A tryptophan on a loop of the target, a toxin from Gammaproteobacteria, marks this binding site, alongside strands rich in hydrophobic side chains. The binder is a 63-residue helical minibinder. Every structure and outcome here is computed rather than measured.

Target sequence: MEGDGNDQLIAASFSKFSLLNGNTGNDIIILGGYQNHFKGGNGIDSFLINNNVIDCYIDDISQEDNIVLGDIDWNKLWFERSGYDLKISHIRFPQNTGEQATFEHIGSTTFTDYFNGNQAKIVYRND

Starting binder: ESFINQLIELYIRFLSKGGKSKTIQYSFTKKARKLDPDSEEFKQYLIELDALIDKVIEEEENQ

Backbone model:
């Protein structure tokens, strides 16, 4: 039960097509799984991106929130804008790393309307 | 505060201004990853990246 207070939500690695909601309070939301949608709800929330994310969506990112990156090497992160959405991906370079800019997106998280007044702080943590 | 966070901030600023060039992110990621992120050399690359972003945005606006 996500009620009041500072909650911690952990998406199980087998979670799929689910909506996870922190409701009220300053929540820590550990992202993961496939095609899961997350809402922080009211309060200042932290969304932790790690290697378990395949395709996840944050439906209500706000400028007071935090996006935390740490389990992915910083040089394997990729940032894209689509409309007003921010997409953060972790990528794999092919074995041939010549001058070609080919790489594979392994997993991604989309923050809806991030560039439409919802620019949460992005923090890289080296654990 | 590490220079990696400053690097990420520069990428986000580029995107927030409507920048479209993936070459900026790819090129600087490849260059900077060879450096100690706490080094003066990394800081110099951030300065160069900041200037390059401004130039690329100006070129795109002049289209």

That tryptophan is Trp74. Below, residues numbered above 63 belong to the target and the rest to the binder. The binder's first helix lies along target Phe79, Arg81, Phe115, Ile122 and Tyr124, its second covers Trp78, and all three helices reach Trp74. Each trial is compared with the reference, the best design so far.

Q: A quick check on R13K, T23K and Q44K together: predicted gain, loss or wash?

A: A predicted gain, and this becomes the reference. The positions lie one in each helix, and none touches the target steadily before or after. Binder Ala32 loses its contact with Trp74, so the contacts do not explain the improvement.

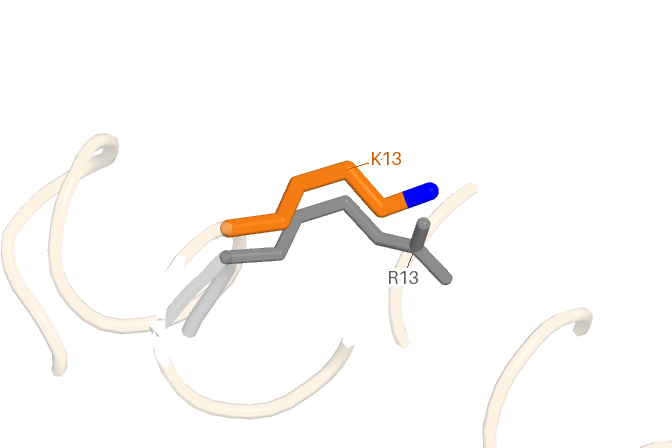
R13K, with no target residue close enough to draw; close-ups show old side chains in gray, new ones in orange and target residues in blue. Only one of the repeated predictions is pictured each time, with dashes for its possible hydrogen bonds; some don't hold up in repeat predictions, and the text doesn't count them.

Q: Would you expect E1L, S16M and F28L to destabilise the complex?

A: Yes, it is likely destabilised. At position 16 in the first helix, methionine keeps the contact with target Phe115 and adds Gln119, but the backbone hydrogen bond to Arg81 disappears. The binder's tip also lets go of Asn126, while position 28 makes no steady contact either way. New contacts elsewhere, including a salt bridge from Lys22 to Glu80, apparently fail to compensate.

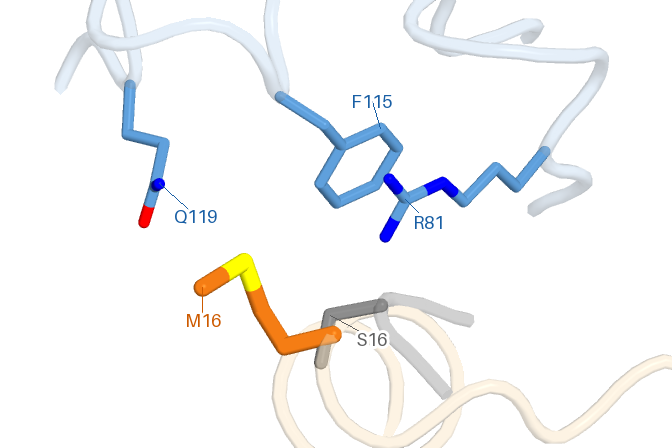
S16M beside target Arg81, Phe115 and Gln119, with the old binder laid onto the new pose.

Q: Does the Y11V, K17W, F42V variant show enhanced predicted affinity?

A: No, it is predicted to be diminished. Val11 still meets target Phe79, Trp17 finds no steady partner, and Val42 in the third helix loses Trp74. Binder Ile8 and Ile12 also shed contacts. Shrinking two aromatic side chains may loosen the packing, though no replacement is isolated.

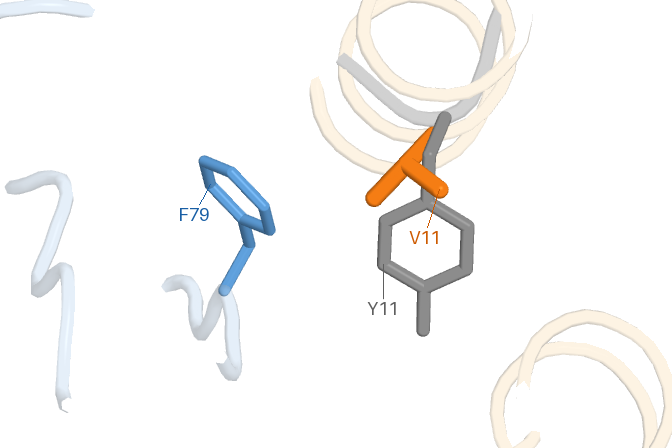
Y11V beside target Phe79.

Q: Is F42M alone likely to make the binder stickier?

A: No, binding is likely about unchanged, and the reference stays. Methionine loses the ring's contact with target Trp74, and binder Ile8 leaves Tyr124. The contact from position 42 therefore seems dispensable here, at least with a flexible hydrophobic substitute.

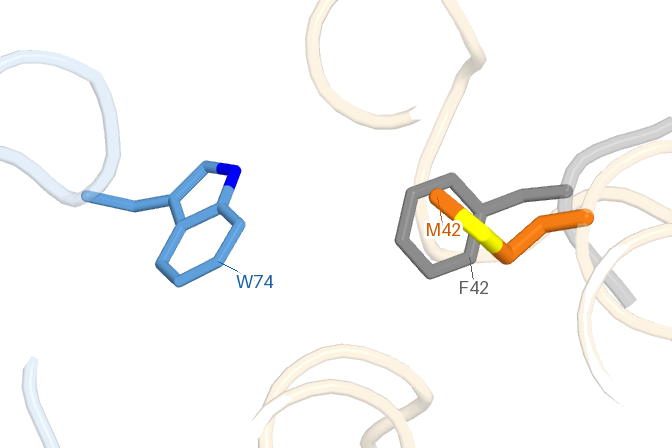
F42M beside target Trp74.

Q: Imagine a binder that differs from the reference only by E1A. How would its predicted affinity compare?

A: Roughly the same, so the replacement is not kept. Glu1, at the binder's tip, rests against target Asn126, which alanine only grazes. This peripheral contact appears to contribute little.

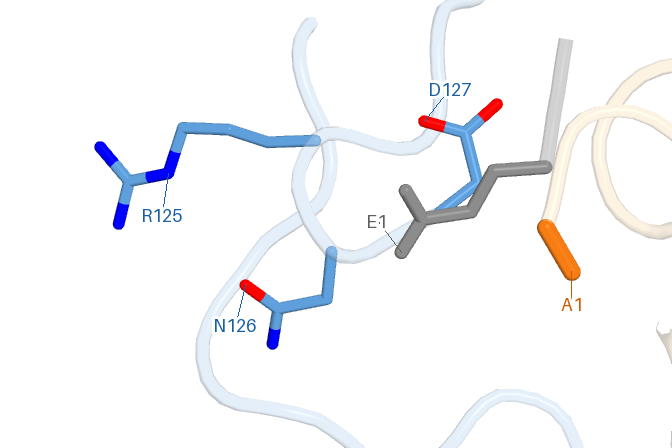
E1A near target Arg125, Asn126 and Asp127.

Q: Is L15M a predicted gain, loss or wash?

A: A predicted gain, giving a new reference. Like leucine, this first-helix methionine lies against target Phe79, Glu80, Arg81 and Phe115 and keeps the backbone hydrogen bond to Arg81. Elsewhere, Ser21 bonds to the Phe79 backbone and Phe28 reaches Trp74, while Ile8 and Ile12 lose some packing. The flexible side chain may let the helices settle differently.

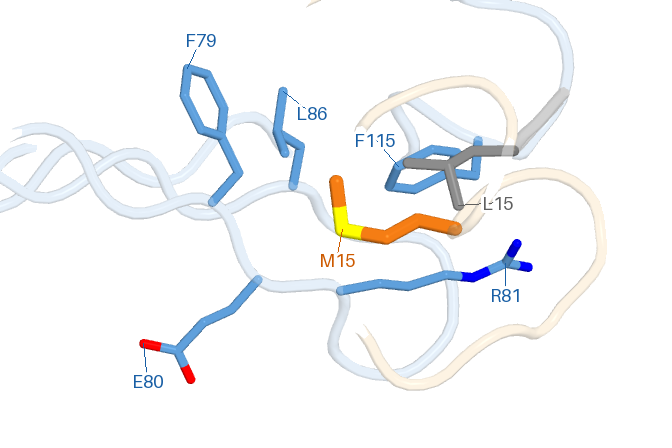
L15M among target Phe79, Glu80, Arg81, Leu86 and Phe115.

Q: Would E9N, M15L and K22P destabilise the complex?

A: No, it is likely stabilised, and all three are carried forward. Leu15 returns with the same contacts, Asn9 brushes target Ile122, and Pro22 takes over lysine's place against Trp78. Ile8 regains Tyr124, although Ser21's hydrogen bond goes. Proline may steady the beginning of the second helix while offering the tryptophan a nonpolar ring, but it is not tested alone.

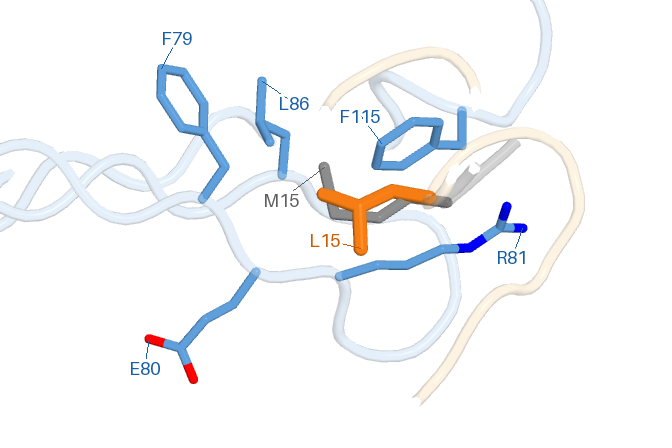
M15L among target Phe79, Glu80, Arg81, Leu86 and Phe115.

Q: Do I4W, I8G and Q25I enhance predicted affinity?

A: No, predicted affinity falls sharply, and the model cannot place the binder reliably. Previously Ile4 touched target Trp74 and Tyr124, Ile8 touched Phe79, Ile122 and Tyr124, and Gln25 bonded to the Phe79 backbone. Tryptophan could crowd the interface, glycine could leave a cavity and weaken the helix, and isoleucine's side chain cannot hydrogen-bond.

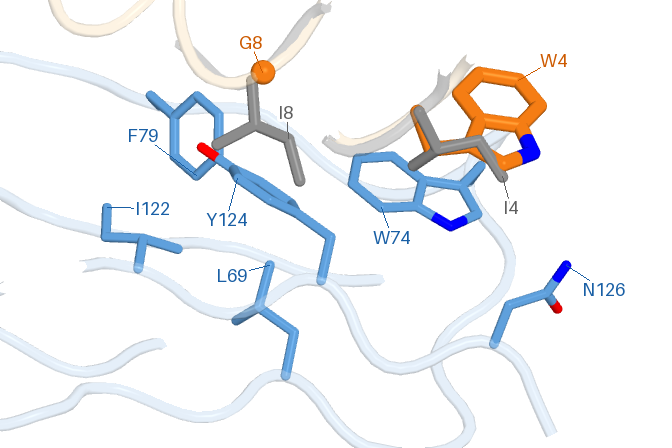
I4W and I8G with target Leu69, Trp74, Phe79, Ile122, Tyr124 and Asn126.

Q: Are L7K, I12L and L15M likely to make the binder stickier?

A: No, likely far less sticky. Lys7 still touches target Trp74 but brings a charge to a hydrophobic contact. Leu12 keeps Ile122 and loses Leu86, which Met15 now reaches, and Ser16 loses its bond to Arg81. Since L15M helped earlier, the other replacements or the changed background may be responsible.

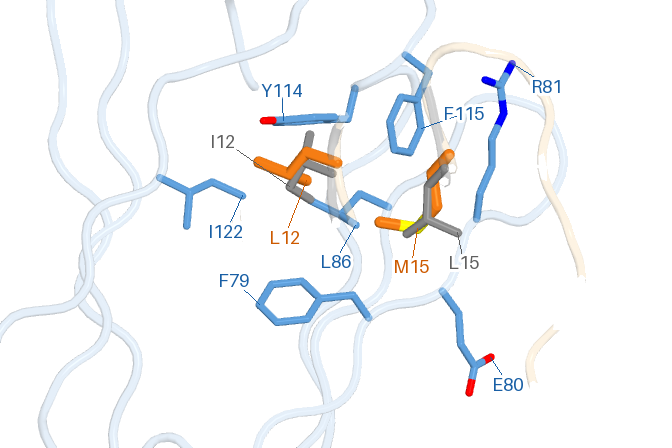
L15M and I12L with target Phe79, Glu80, Arg81, Leu86, Tyr114, Phe115 and Ile122.

Q: Imagine changing only Q25R. How would predicted affinity compare?

A: It would be lower. From the second helix, Gln25 lies against target Trp78 and Phe79 and hydrogen-bonds to the Phe79 backbone. Arginine holds none of these contacts, and nearby Thr29 loses Asn75 and Phe93. Glutamine's length and neutral amide seem well matched to this strand edge.

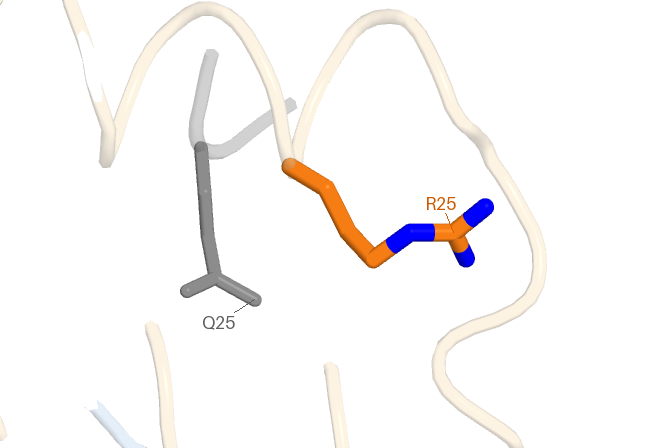
Q25R, with the old binder laid onto the new pose and no target residue close enough to draw.

Q: And L15Q: predicted gain, loss or wash?

A: A large predicted loss, with no dependable binding pose. Leu15 sat against target Phe79, Glu80, Arg81 and Phe115. Methionine works here and is similar in size to glutamine, so the likely problem is a polar amide between hydrophobic rings.

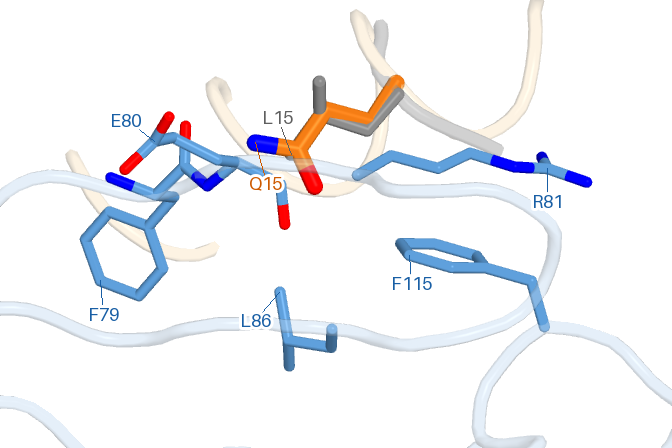
L15Q laid onto the earlier pose, among target Phe79, Glu80, Arg81, Leu86 and Phe115.

Q: Would you expect P22F, Q25L and P37S to destabilise the complex?

A: Yes, it is likely much less stable. Phe22 still meets target Trp78, but Leu25 gives up Trp78 and the hydrogen bond, only skimming Phe79. Ser37, in a loop, loses a faint contact with Trp74. Phe28 and Thr29 also disengage, suggesting that the second helix sits less well.

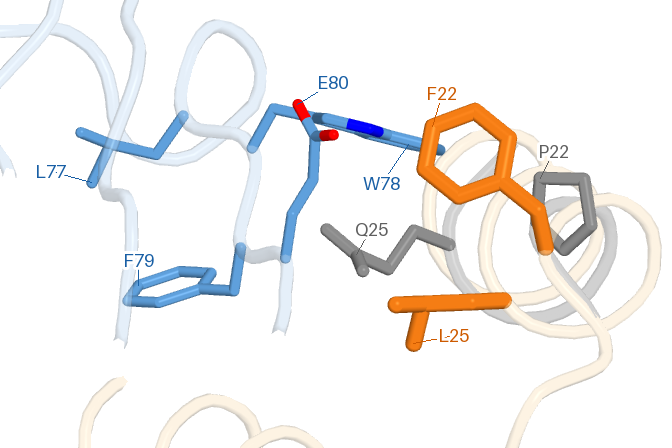
Q25L and P22F with target Leu77, Trp78, Phe79 and Glu80.

Q: Does the I12E variant show enhanced predicted affinity?

A: No, the prediction is diminished affinity. Ile12, in the first helix, rests on target Leu86 and Ile122. Glutamate abandons both, instead touching Tyr114 and hydrogen-bonding to it and Gln119. Those bonds apparently do not repay the lost hydrophobic packing.

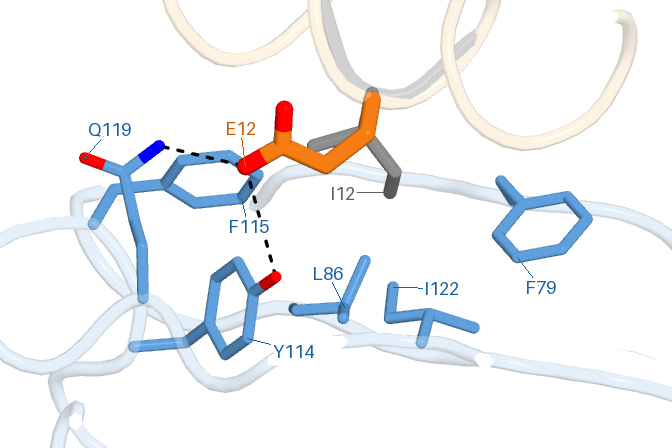
I12E among target Phe79, Leu86, Tyr114, Phe115, Gln119 and Ile122.

Q: Are S16K, Q25S and F28M likely to make the binder stickier?

A: No, likely much less sticky. Lys16 preserves serine's contacts with target Arg81 and Phe115. Ser25, probably too short, loses Trp78 and the bond to Phe79, while Met28 loses Trp74. The lost contacts cluster on the second helix, although lysine near Arg81 could also be unfavorable.

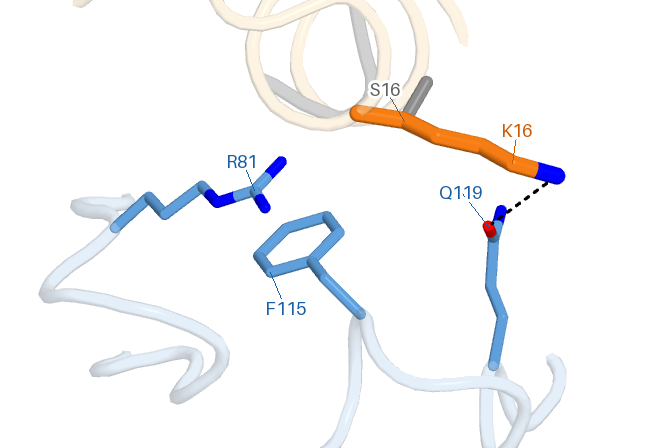
S16K beside target Arg81, Phe115 and Gln119.

Q: Imagine a binder differing only by F42Y. How would its predicted affinity compare?

A: It would be far lower. Tyr42 loses target Trp74, as does binder Phe28, and Arg33 loses its backbone hydrogen bond to Asn75. Methionine gave up position 42's contact harmlessly in an earlier background, so that loss alone is a poor explanation. The added hydroxyl may disturb how the binder's helices pack around Trp74.

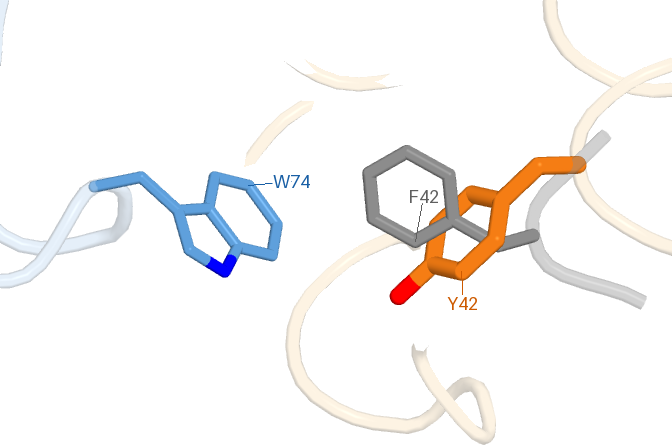
F42Y beside target Trp74.

Q: Do N9E, P22K and R33F add up to a predicted gain, loss or wash?

A: A large predicted loss. Glu9 has no steady contact, Lys22 leaves target Trp78, and Phe33 touches Trp74 and Asn75 without the backbone hydrogen bond to Asn75. Gln25 also loses its bond to Phe79. The second helix seems loosened at both ends, though the replacements cannot be separated.

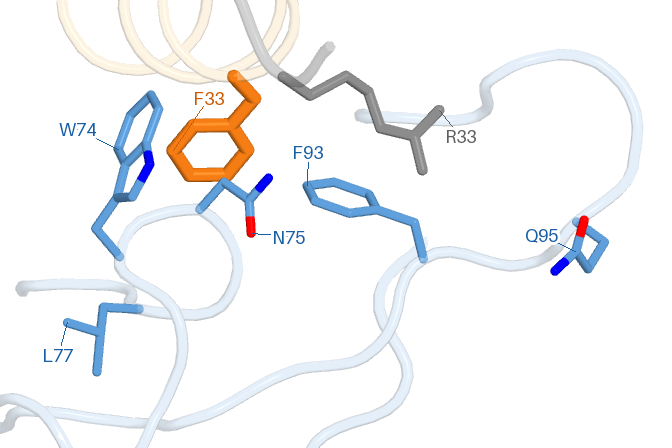
R33F near target Trp74, Asn75, Leu77, Phe93 and Gln95.

Q: Would Y11D, L15G and P22I destabilise the complex?

A: Yes, the predicted destabilisation is severe, and the binder's placement becomes uncertain. Tyr11 and Leu15 both covered target Phe79, while Pro22 met Trp78. Aspartate and glycine probably strip away much of the first helix's hydrophobic face, and isoleucine's share is unknown.

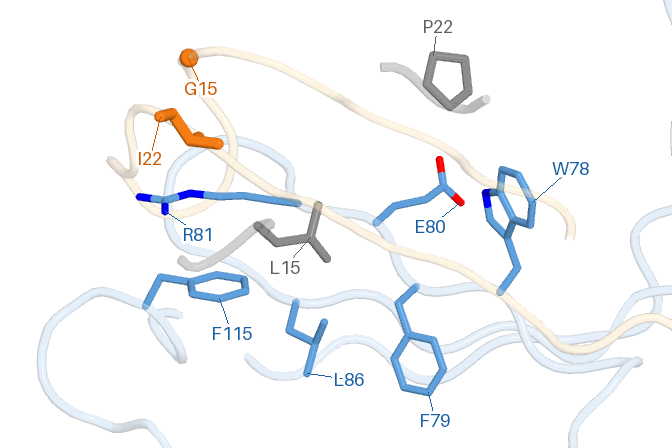
L15G and P22I laid onto the earlier pose, with target Trp78, Phe79, Glu80, Arg81, Leu86 and Phe115.

Q: Do S16E, P22K and F28L enhance predicted affinity?

A: No, it is predicted to be greatly diminished. Glu16 retains target Arg81 and Phe115 and adds Gln119, but forms no salt bridge. Lys22 loses Trp78 and Leu28 loses Trp74, so weaker contact with both tryptophans is a plausible cause.

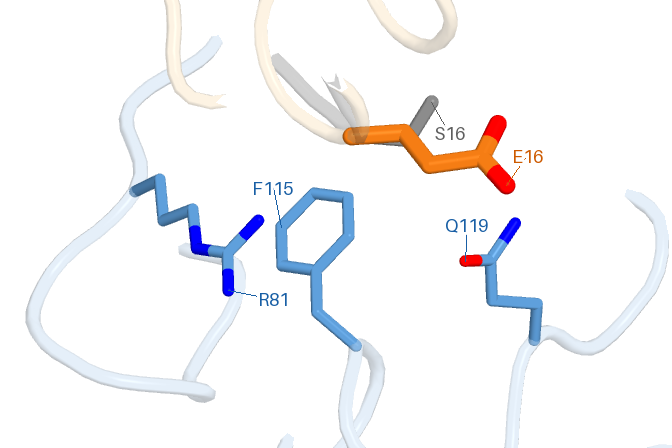
S16E beside target Arg81, Phe115 and Gln119.

Q: Are Y11L, L15P and F28H likely to make the binder stickier?

A: No, likely far less sticky, with no trustworthy pose. Tyr11 and Leu15 had packed against target Phe79, and Phe28 against Trp74. Proline could distort the first helix at a key contact, while the other replacements remove one aromatic ring and make another more polar.

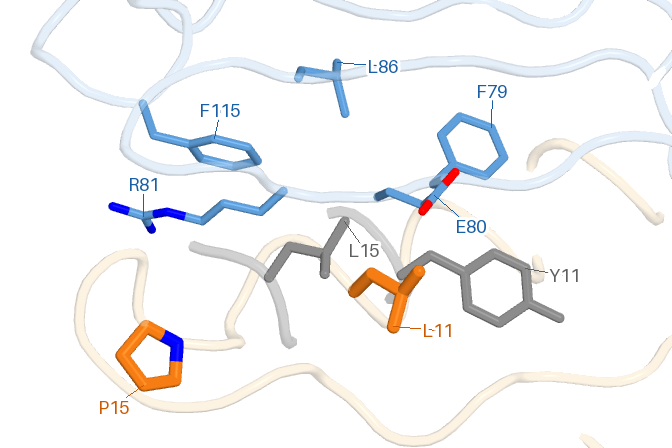
Y11L and L15P laid onto the earlier pose, with target Phe79, Glu80, Arg81, Leu86 and Phe115.

The best design comes from the seventh trial and carries E9N, R13K, K22P, T23K and Q44K. It is predicted to bind far better than the start, with a confidently modelled interface.

Final binder: ESFINQLINLYIKFLSKGGKSPKIQYSFTKKARKLDPDSEEFKKYLIELDALIDKVIEEEENQ

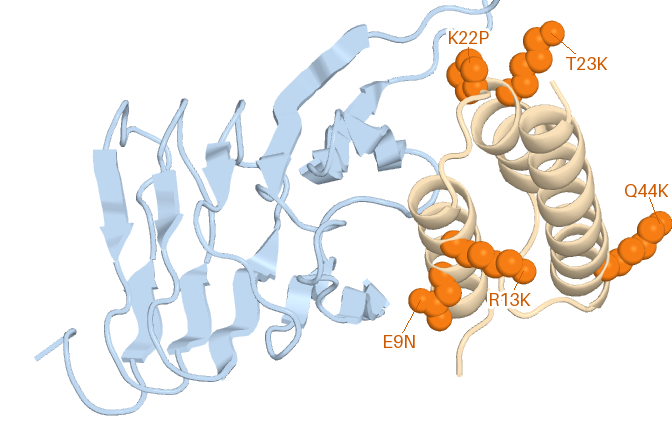
The final complex, with the target pale blue, the binder pale orange and side chains that differ from the start as orange spheres.

For this target, the predictions favor a hydrophobic face on the first helix: leucine or methionine at binder position 15 against Phe79 and Phe115, and isoleucine at 12 against Leu86 and Ile122. Ile4, Leu7, Ile8 and Tyr11 extend that face, although they are only tested in combination. Hydrogen bonds run from Asn5 to the Tyr124 backbone and from the binder's backbone at 15 and 16 to Arg81.

On the second helix, they favor glutamine at 25 to bond with the Phe79 backbone. With less certainty, they favor Pro22 against Trp78, Phe28 against Trp74 and Arg33 beside Asn75. Position 42 suits phenylalanine and tolerates methionine, while the binder's tip seems to matter little.

The changes to avoid, by these predictions, are glutamate at 12, glutamine at 15, tyrosine at 42 and replacements that sacrifice Gln25's hydrogen bond. Glycine or proline within the first helix's binding face also looks risky.